Client: The target is listed as angiotensin-converting enzyme 2 from commelinids, possibly a single domain.

Target sequence: MGESSSASYIRMVQHLIEQCLLFHMSKDECIEALSKHANIKPVITSTVWKELEKENKEFFRAYMKDQEEKALEMEAMERIQKMLAEYAAKDPDNED

Starting antibody Fv, numbered sequentially along each chain: VH: QVHLVQSGAEVKEPGSSVTVSCKASGGEQDDYPMSWVRQAPGQGLEWMGGILRILGRATSAQRFQGRVTFTADESTTTVYMDLSSLRSDDTAVYYCARLALEQDETFIRKFFPVLESWGQGTLVTVSS VL: EIVMTQSPATLSLSSGERATLSCRASRSVFGSVAWYQQKPGQAPRLLIYDGKKLATGFSARFAGSGSGTEFTLTISSLQSEDSAIYYCQQDRPGRNITFGQGTKVEIK

This is the structural model for those sequences.
Amino acid sequence: MGESSSASYIRMVQHLIEQCLLFHMSKDECIEALSKHANIKPVITSTVWKELEKENKEFFRAYMKDQEEKALEMEAMERIQKMLAEYAAKDPDNED
Amino acid sequence: QVHLVQSGAEVKEPGSSVTVSCKASGGEQDDYPMSWVRQAPGQGLEWMGGILRILGRATSAQRFQGRVTFTADESTTTVYMDLSSLRSDDTAVYYCARLALEQDETFIRKFFPVLESWGQGTLVTVSS
Amino acid sequence: EIVMTQSPATLSLSSGERATLSCRASRSVFGSVAWYQQKPGQAPRLLIYDGKKLATGFSARFAGSGSGTEFTLTISSLQSEDSAIYYCQQDRPGRNITFGQGTKVEIK
Repeated sequence: MGESSSASYIRMVQHLIEQCLLFHMSKDECIEALSKHANIKPVITSTVWKELEKENKEFFRAYMKDQEEKALEMEAMERIQKMLAEYAAKDPDNED
Repeated sequence: QVHLVQSGAEVKEPGSSVTVSCKASGGEQDDYPMSWVRQAPGQGLEWMGGILRILGRATSAQRFQGRVTFTADESTTTVYMDLSSLRSDDTAVYYCARLALEQDETFIRKFFPVLESWGQGTLVTVSS
Repeated sequence: EIVMTQSPATLSLSSGERATLSCRASRSVFGSVAWYQQKPGQAPRLLIYDGKKLATGFSARFAGSGSGTEFTLTISSLQSEDSAIYYCQQDRPGRNITFGQGTKVEIK
């Protein structure tokens, strides 16, 4: 017969996680996006993500390494932005 | 099964902007991301970025950041690529392509982003 | 960013010969690469995915192989309809899509 509504729901969550992976989203970004745009509870997304990790260790190891490199690049850009903001703040006479 | 139909060729002046549309029709409606690839005359393929329609997320290759925007129409299956500050080296054929996962029985072992269905291409010529 | 380097730039062979196209990645990729065929005036077509699986509509004369950083597309008996430009595409998760610069295959 048909599958249960719970199994269908889990497949949908899995499919959405797959699309997030295509767009190089972190686990936290994926949890937030699915909550905001698909009304999926974070615990559900996290649980399905963990199950995918267990079945796909090599893929996720590589994926997480690339995520770490991306995070380091963003941290460097944030440092530059903070320097620019601090420079602008040291000239309070400007009303822009 | 899915057919991607793009808007027609355009001739643009340097410094202007262009919008290329891409409409999916036929087959099953799905929410797979749409990717954009361009090809200058006699040159290879260059990935520009794409949009994940269901989550409202877009990404672009570094060299196009600040000049390219990807959007989607909420009421149809149409996506758009807007490229601004055009210059002569932006002359190219612009393709949309459906970014799909190659899946079999196992989810991630077959997780391989491929450009499965391609639009017919849109020639954008930036005159000198 | 992963750079995909293809060789040779042009491969001119007689009908029936074996063509060997190479693709090198600047970093190790997960699994393998995808291959695309593009004929003049046409959009690219997906040819090989998951490193070795043929897309619909292509002959078993096409075979993909390789792993890590070295990948090969082989055409076992070159036919006139195989004259095209072939591109490889990397599949490393978490990275932007990149293509090799292409290998043009010509029939003498």

Consultant: The structures are predicted, and every change in binding is a computer model's judgment of them rather than a measurement.

Client: What happens with heavy-chain L55R and L99F?

Consultant: The calculation disfavors this design. In the parent, the best design so far, heavy-chain Leu55 in CDR-H2 rests against target Leu34 and His37, while heavy-chain Leu99 in CDR-H3 meets target Leu22. The new complex cannot be modelled reliably, so poor tolerance of charge or bulk is only a guess, and neither swap can be singled out.

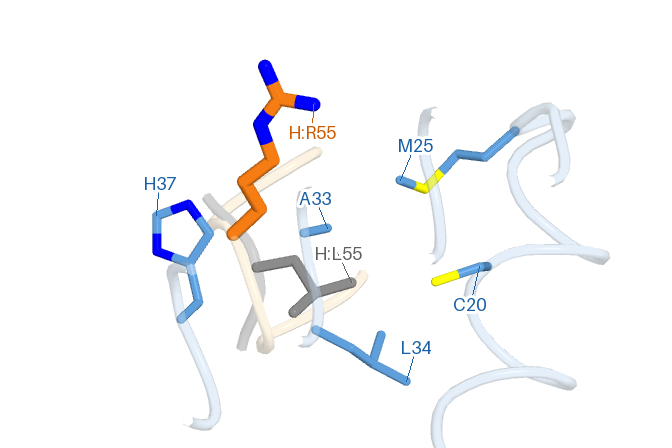
Heavy-chain L55R is shown near target Leu34 and His37, with the old side chain gray, the new one orange and target residues blue. Here and below, any dashes link polar atoms that lie close in one sampled model; the text follows the consensus of the predictions, so the two can differ.

Client: How about heavy-chain I54V with light-chain R95S?

Consultant: It comes out level with the parent, which stays. Heavy-chain position 54 in CDR-H2 only grazes the target either way. In CDR-L3, light-chain Ser95 keeps the backbone hydrogen bond to target His24 but loses arginine's salt bridges to target Asp66 and Glu69. Those charge pairs may be worth little, as is common where water competes for them.

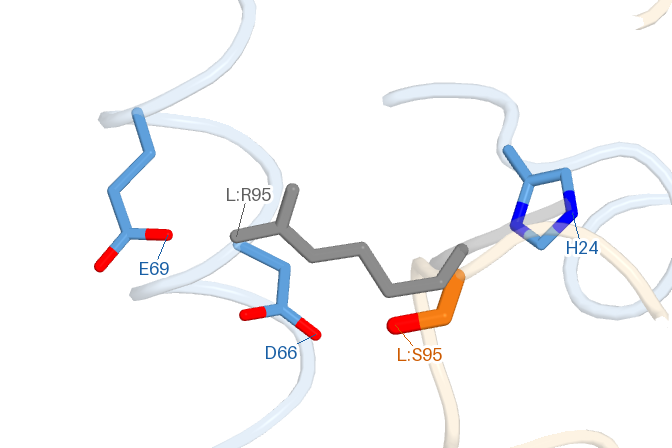
Light-chain R95S is shown with target His24, Asp66 and Glu69.

Client: And heavy-chain P33G, in CDR-H1?

Consultant: The calculation has no real preference, so proline stays. Its ring leans on target Phe23, which glycine hardly reaches, suggesting that this particular contact is dispensable.

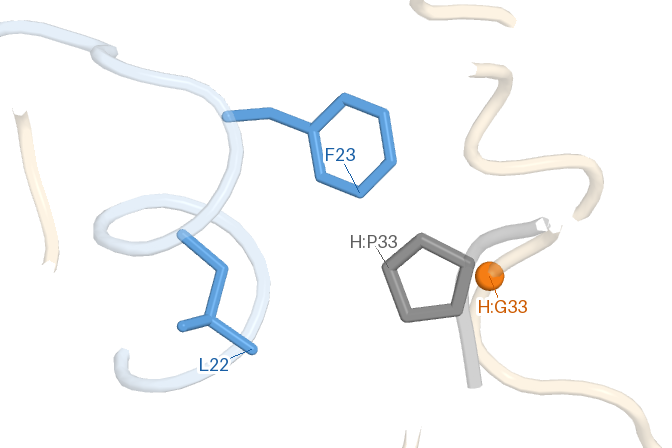
Heavy-chain P33G appears beside target Leu22 and Phe23.

Client: What do light-chain P93Y and R95S do together?

Consultant: They make little difference and are not kept. Light-chain Pro93 in CDR-L3 contacts target Phe59 and Tyr63, whereas tyrosine lies farther along that helix, against Ala62, Tyr63 and Asp66. The salt bridges from light-chain Arg92 and Arg95 disappear, so gains and losses may cancel.

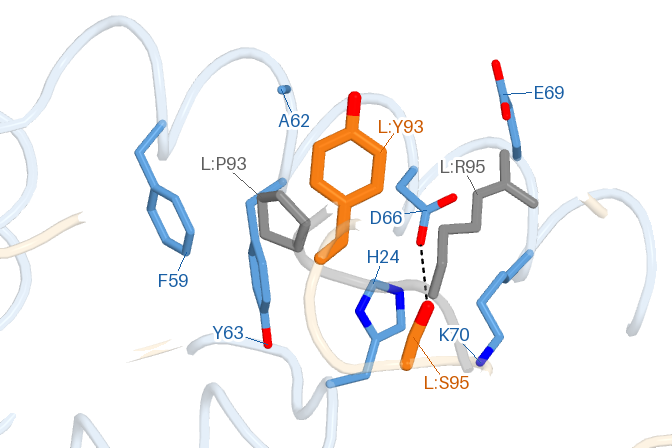
Light-chain P93Y and R95S are drawn with target His24, Phe59, Ala62, Tyr63 and Asp66.

Client: What about heavy-chain G50P and R109L?

Consultant: This design is neither favored nor disfavored, and the parent stands. Heavy-chain Pro50 in CDR-H2 settles against target Phe23. In CDR-H3, where heavy-chain Arg109 has no lasting contact, leucine reaches target Glu18, Leu52, Asn56, Phe59 and Phe60. Losses elsewhere may offset this, including the salt bridge from heavy-chain Arg57 to target Glu29.

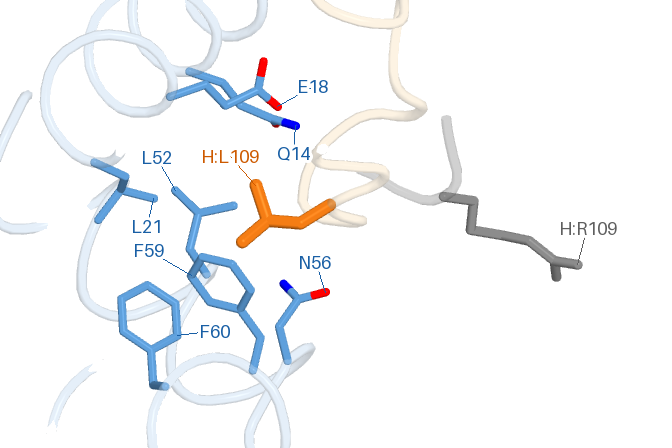
Heavy-chain R109L is shown near target Leu52, Asn56, Phe59 and Phe60, with the old binder overlaid on the new pose.

Client: How does heavy-chain L52V with light-chain R27W fare?

Consultant: About the same, so neither is adopted. At heavy-chain position 52 in CDR-H2, the smaller valine still reaches target Gln19 and Phe23. Light-chain Arg27 in CDR-L1 only skims target Asp66 and Glu69, so little seems lost when tryptophan finds no stable partner.

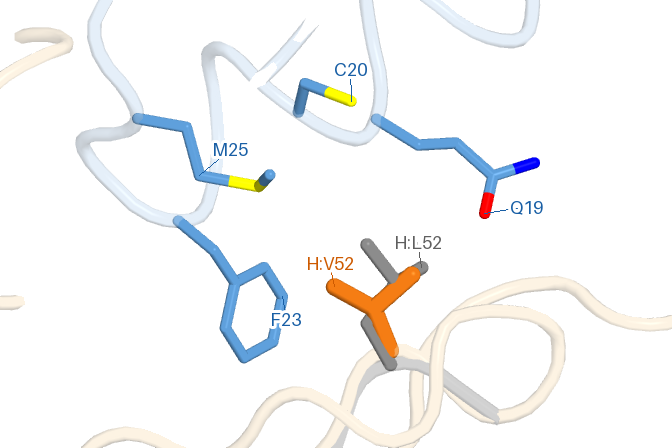
Heavy-chain L52V appears with target Gln19, Cys20, Phe23 and Met25.

Client: And heavy-chain L55Q alone?

Consultant: That swap is disfavored by the calculation and dropped. Leucine offers a nonpolar surface to target Leu34 and His37, which polar glutamine probably replaces poorly. Without a trustworthy structure for the new design, that remains an inference.

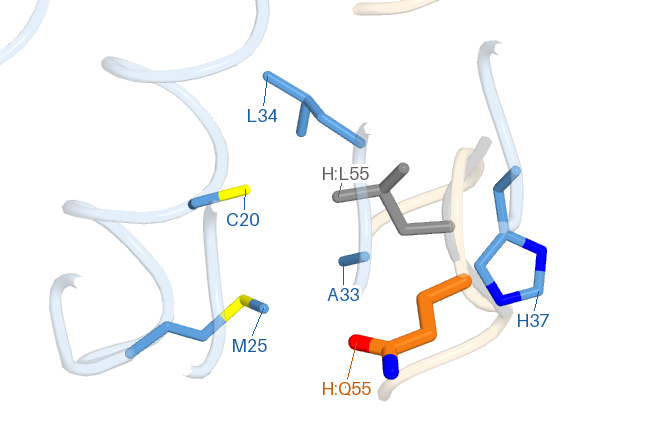
Heavy-chain L55Q is drawn near target Met25, Ala33, Leu34 and His37.

Client: What comes of heavy-chain L52F and light-chain G94A?

Consultant: The result is a near tie, leaving the parent in place. Heavy-chain Phe52 adds target Cys20 to leucine's contacts. Light-chain Ala94 in CDR-L3 retains the backbone hydrogen bond to target His24 and also meets target Asp66 and Gln67. More contact does not automatically improve predicted binding.

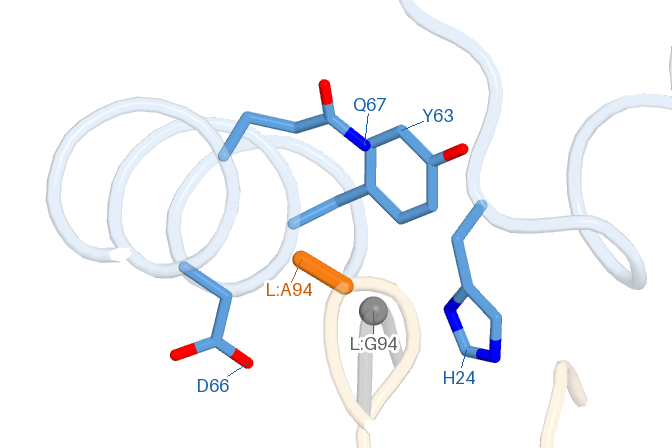
Light-chain G94A is shown with target His24, Tyr63, Asp66 and Gln67.

Client: What about heavy-chain D31T with light-chain R95I?

Consultant: The calculation favors this design, and it becomes the parent. Light-chain Ile95 gives up arginine's salt bridges, nestles against target Leu22 and Phe23, and forms a backbone-to-backbone hydrogen bond with that leucine while keeping the bond to target His24. Heavy-chain position 31 in CDR-H1 merely brushes target Gln19 before and after. Since the serine designs also shed the charge without benefit, the new nonpolar fit is the likelier cause, though the swaps are not separated.

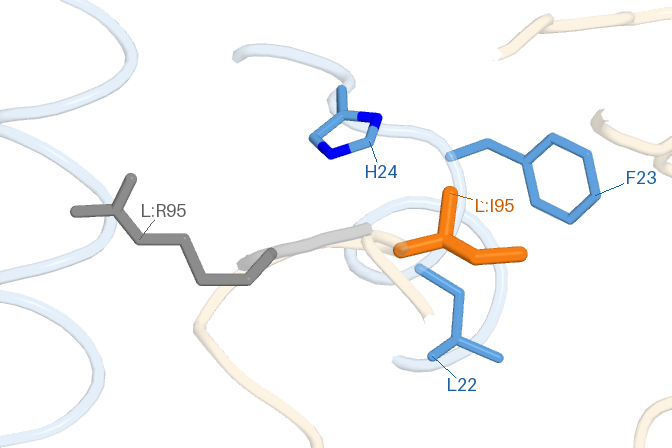
Light-chain R95I is shown with target Leu22, Phe23 and His24, with the old binder overlaid on the new pose.

Client: How do heavy-chain I51F and I108G do?

Consultant: They leave the prediction essentially unchanged and are set aside. Heavy-chain position 51 in CDR-H2 scarcely reaches target Phe23 with either side chain. Heavy-chain Ile108 in CDR-H3 is already marginal in this parent, and glycine only grazes target Glu55 and Asn56. A new salt bridge from heavy-chain Arg109 to target Glu18 brings no evident advantage.

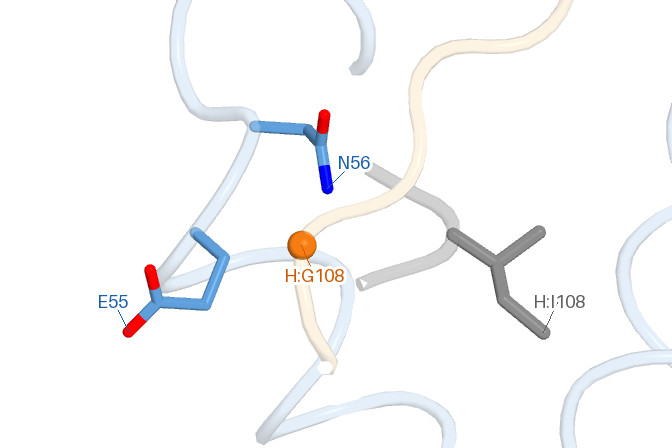
Heavy-chain I108G appears near target Glu55 and Asn56, with the old binder superimposed on the new pose.

Client: And heavy-chain G50L?

Consultant: It is disfavored, so glycine stays. Leucine gains contact with target Phe23, but heavy-chain Arg57 loses its salt bridge to target Glu29, and light-chain Ile95 loses its backbone bond to target Leu22. The bulk may displace neighboring loops more than the compact proline tolerated earlier.

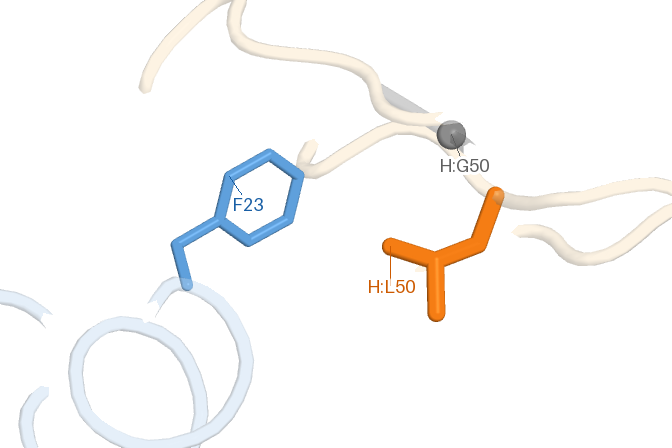
Heavy-chain G50L is drawn beside target Phe23.

Client: What does light-chain P93I do?

Consultant: This swap is favored by the calculation and carried forward. In this parent, proline touches only target Phe59, while isoleucine spans target Phe59, Ala62 and Tyr63. Light-chain Arg92 also regains its salt bridge to target Asp66. A branched aliphatic side chain seems to suit this nonpolar helix face; tyrosine, tried in another background, shows no such gain.

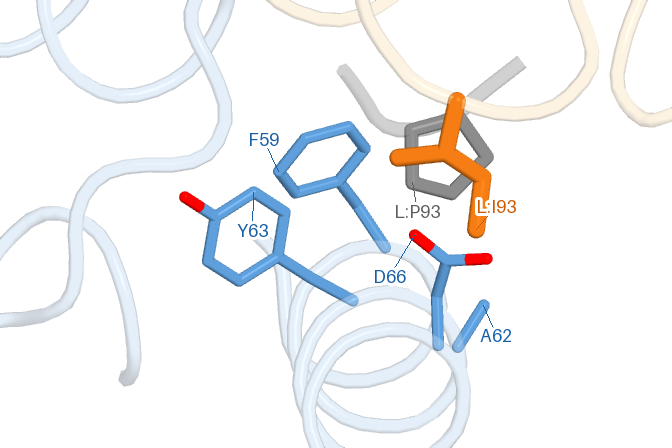
Light-chain P93I is shown with target Phe59, Ala62, Tyr63 and Asp66.

Client: How about heavy-chain Y32D and I108G?

Consultant: The pair is favored, and both enter the parent. Heavy-chain Tyr32 in CDR-H1 has no persistent contact by now, whereas aspartate hydrogen-bonds to target His15 and Gln19, polar neighbors on a helix that can donate to a carboxylate. Heavy-chain Gly108 only brushes target Asn56. Its earlier neutral showing points toward the aspartate, although glycine could help by letting CDR-H3 rearrange.

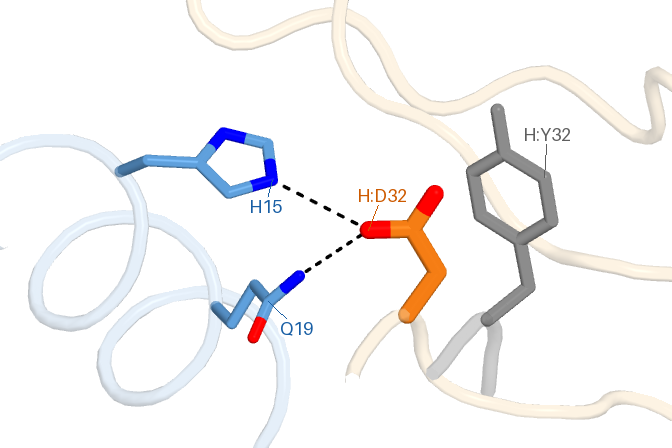
Heavy-chain Y32D appears with target His15 and Gln19.

Client: What happens with light-chain F30N and R92V?

Consultant: The calculation is indifferent, and the parent is retained. Light-chain Phe30 in CDR-L1 lies against target Glu58, Phe59 and Ala62, and asparagine lets go of them. Light-chain position 92 in CDR-L3 has no firm contact in either design. The contacts do not explain why losing the ring costs so little.

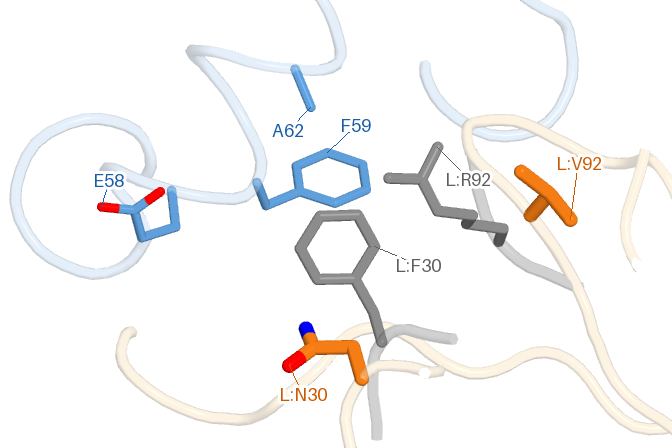
Light-chain F30N and R92V are drawn with target Glu58, Phe59 and Ala62.

Client: And heavy-chain L55I with D104S?

Consultant: The calculation favors them, making this the new parent. Heavy-chain Ile55 keeps leucine's contacts with target Met25, Ala33 and His37 but leaves target Leu34. Unlike arginine or glutamine, it keeps the site nonpolar. In CDR-H3, heavy-chain Ser104 makes a backbone hydrogen bond to target Arg11, where aspartate has no steady partner, and heavy-chain Thr106 gains one to target Gln14. Either swap could be responsible.

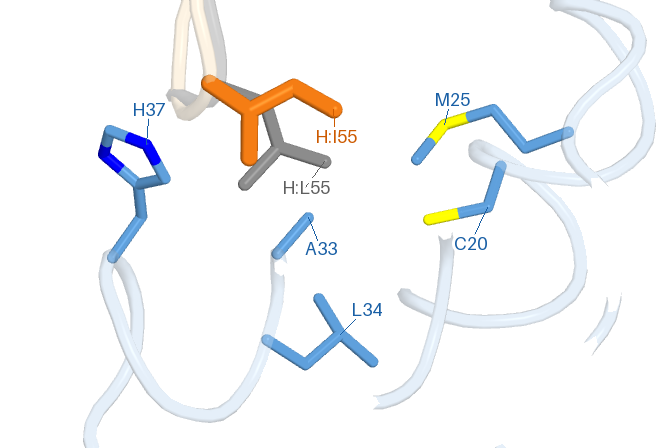
Heavy-chain L55I is shown among target Met25, Ala33, Leu34 and His37.

Client: What about heavy-chain Q103R and T106E, both in CDR-H3?

Consultant: They come out roughly even with the parent and are not kept. Heavy-chain position 103 trades contact with target His15 for a salt bridge to target Glu18. Meanwhile, heavy-chain Glu106 loses threonine's bond to target Gln14, and the loop's backbone bonds to target Arg11 vanish, plausibly cancelling any gain.

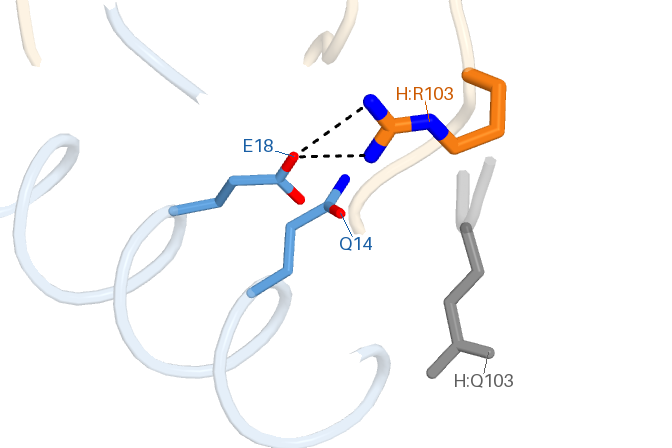
Heavy-chain Q103R appears with target Gln14 and Glu18, with the old binder overlaid on the new pose.

Client: And heavy-chain Q103R paired with F112L?

Consultant: No preference emerges, so the parent stays. Here arginine simply rests against target His15, as glutamine does, so its salt bridge is not a dependable feature. Heavy-chain position 112 in CDR-H3 makes no sustained contact with either side chain.

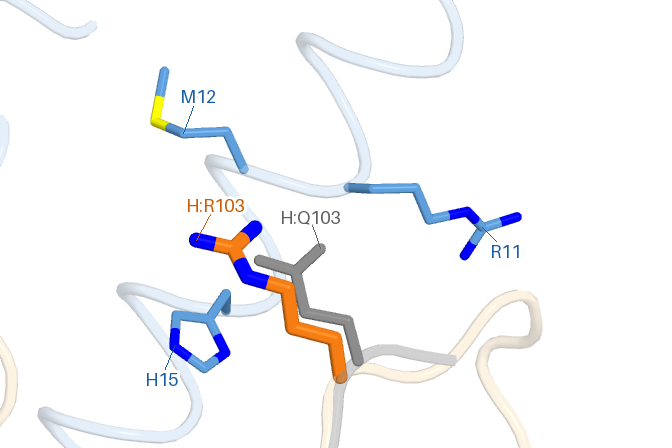
Heavy-chain Q103R is drawn near target Arg11, Met12 and His15.

Client: How does heavy-chain S104D with light-chain R92N fare?

Consultant: It is neither favored nor disfavored, and neither swap is taken. Restoring heavy-chain Asp104 removes the backbone bonds from that position to target Arg11 and from heavy-chain Thr106 to target Gln14. Light-chain Asn92 loses only glancing contacts with target Phe59 and Ala62. This hints that heavy-chain Ile55 matters more than Ser104 in their shared gain, though the accompanying swap leaves that uncertain.

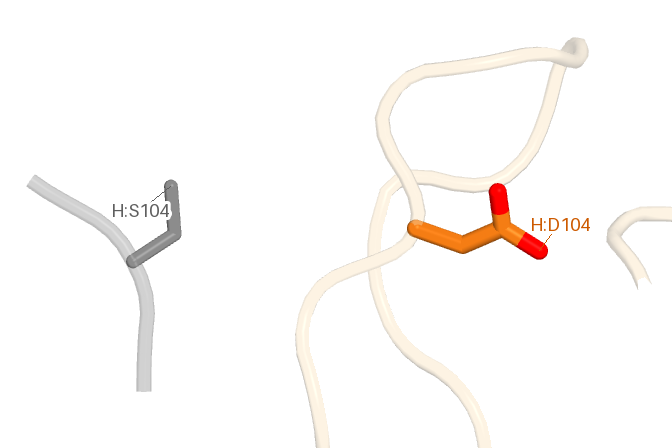
Heavy-chain S104D is shown with the old binder overlaid on the new pose and no target residue near enough to draw.

Client: Which design is best overall?

Consultant: The one carrying heavy-chain D31T, Y32D, L55I, D104S and I108G with light-chain P93I and R95I. The calculation favors it over the start by a wide margin, and its interface is predicted with confidence.

Its sequence: VH: QVHLVQSGAEVKEPGSSVTVSCKASGGEQDTDPMSWVRQAPGQGLEWMGGILRIIGRATSAQRFQGRVTFTADESTTTVYMDLSSLRSDDTAVYYCARLALEQSETFGRKFFPVLESWGQGTLVTVSS VL: EIVMTQSPATLSLSSGERATLSCRASRSVFGSVAWYQQKPGQAPRLLIYDGKKLATGFSARFAGSGSGTEFTLTISSLQSEDSAIYYCQQDRIGINITFGQGTKVEIK

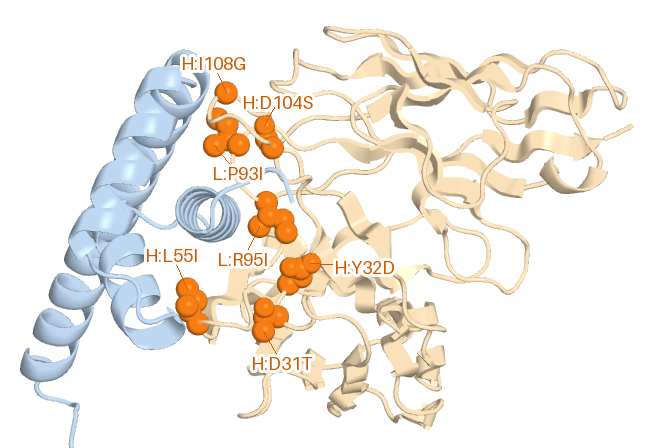
The whole final complex is shown with the target pale blue, the binder pale orange and side chains that differ from the start as orange spheres.

Client: What does this target want from a binder?

Consultant: The predictions favor branched nonpolar side chains on its hydrophobic patches: light-chain Ile95 at target Leu22 and Phe23, light-chain Ile93 at target Ala62 and Tyr63, and heavy-chain Ile55 at target Met25, Ala33 and His37. They also favor a design with a short hydrogen-bond acceptor, heavy-chain Asp32, facing target Gln19. Of these gains, only that of light-chain Ile93 is isolated.

Around them, heavy-chain Leu52, Arg57 and Thr59 surround target Phe23 in the model, while heavy-chain Phe107 and Phe111 lay aromatic rings across the target's helices. Heavy-chain Arg57 and Arg109 pair with target Glu29 and Glu18, respectively.

The predictions argue against a polar side chain at heavy-chain position 55, probably a charged one too, and against leucine's bulk at heavy-chain position 50. Extra salt bridges or larger rings often bring no predicted gain, so the favored approach is to match each patch's chemistry while preserving the contacts around it.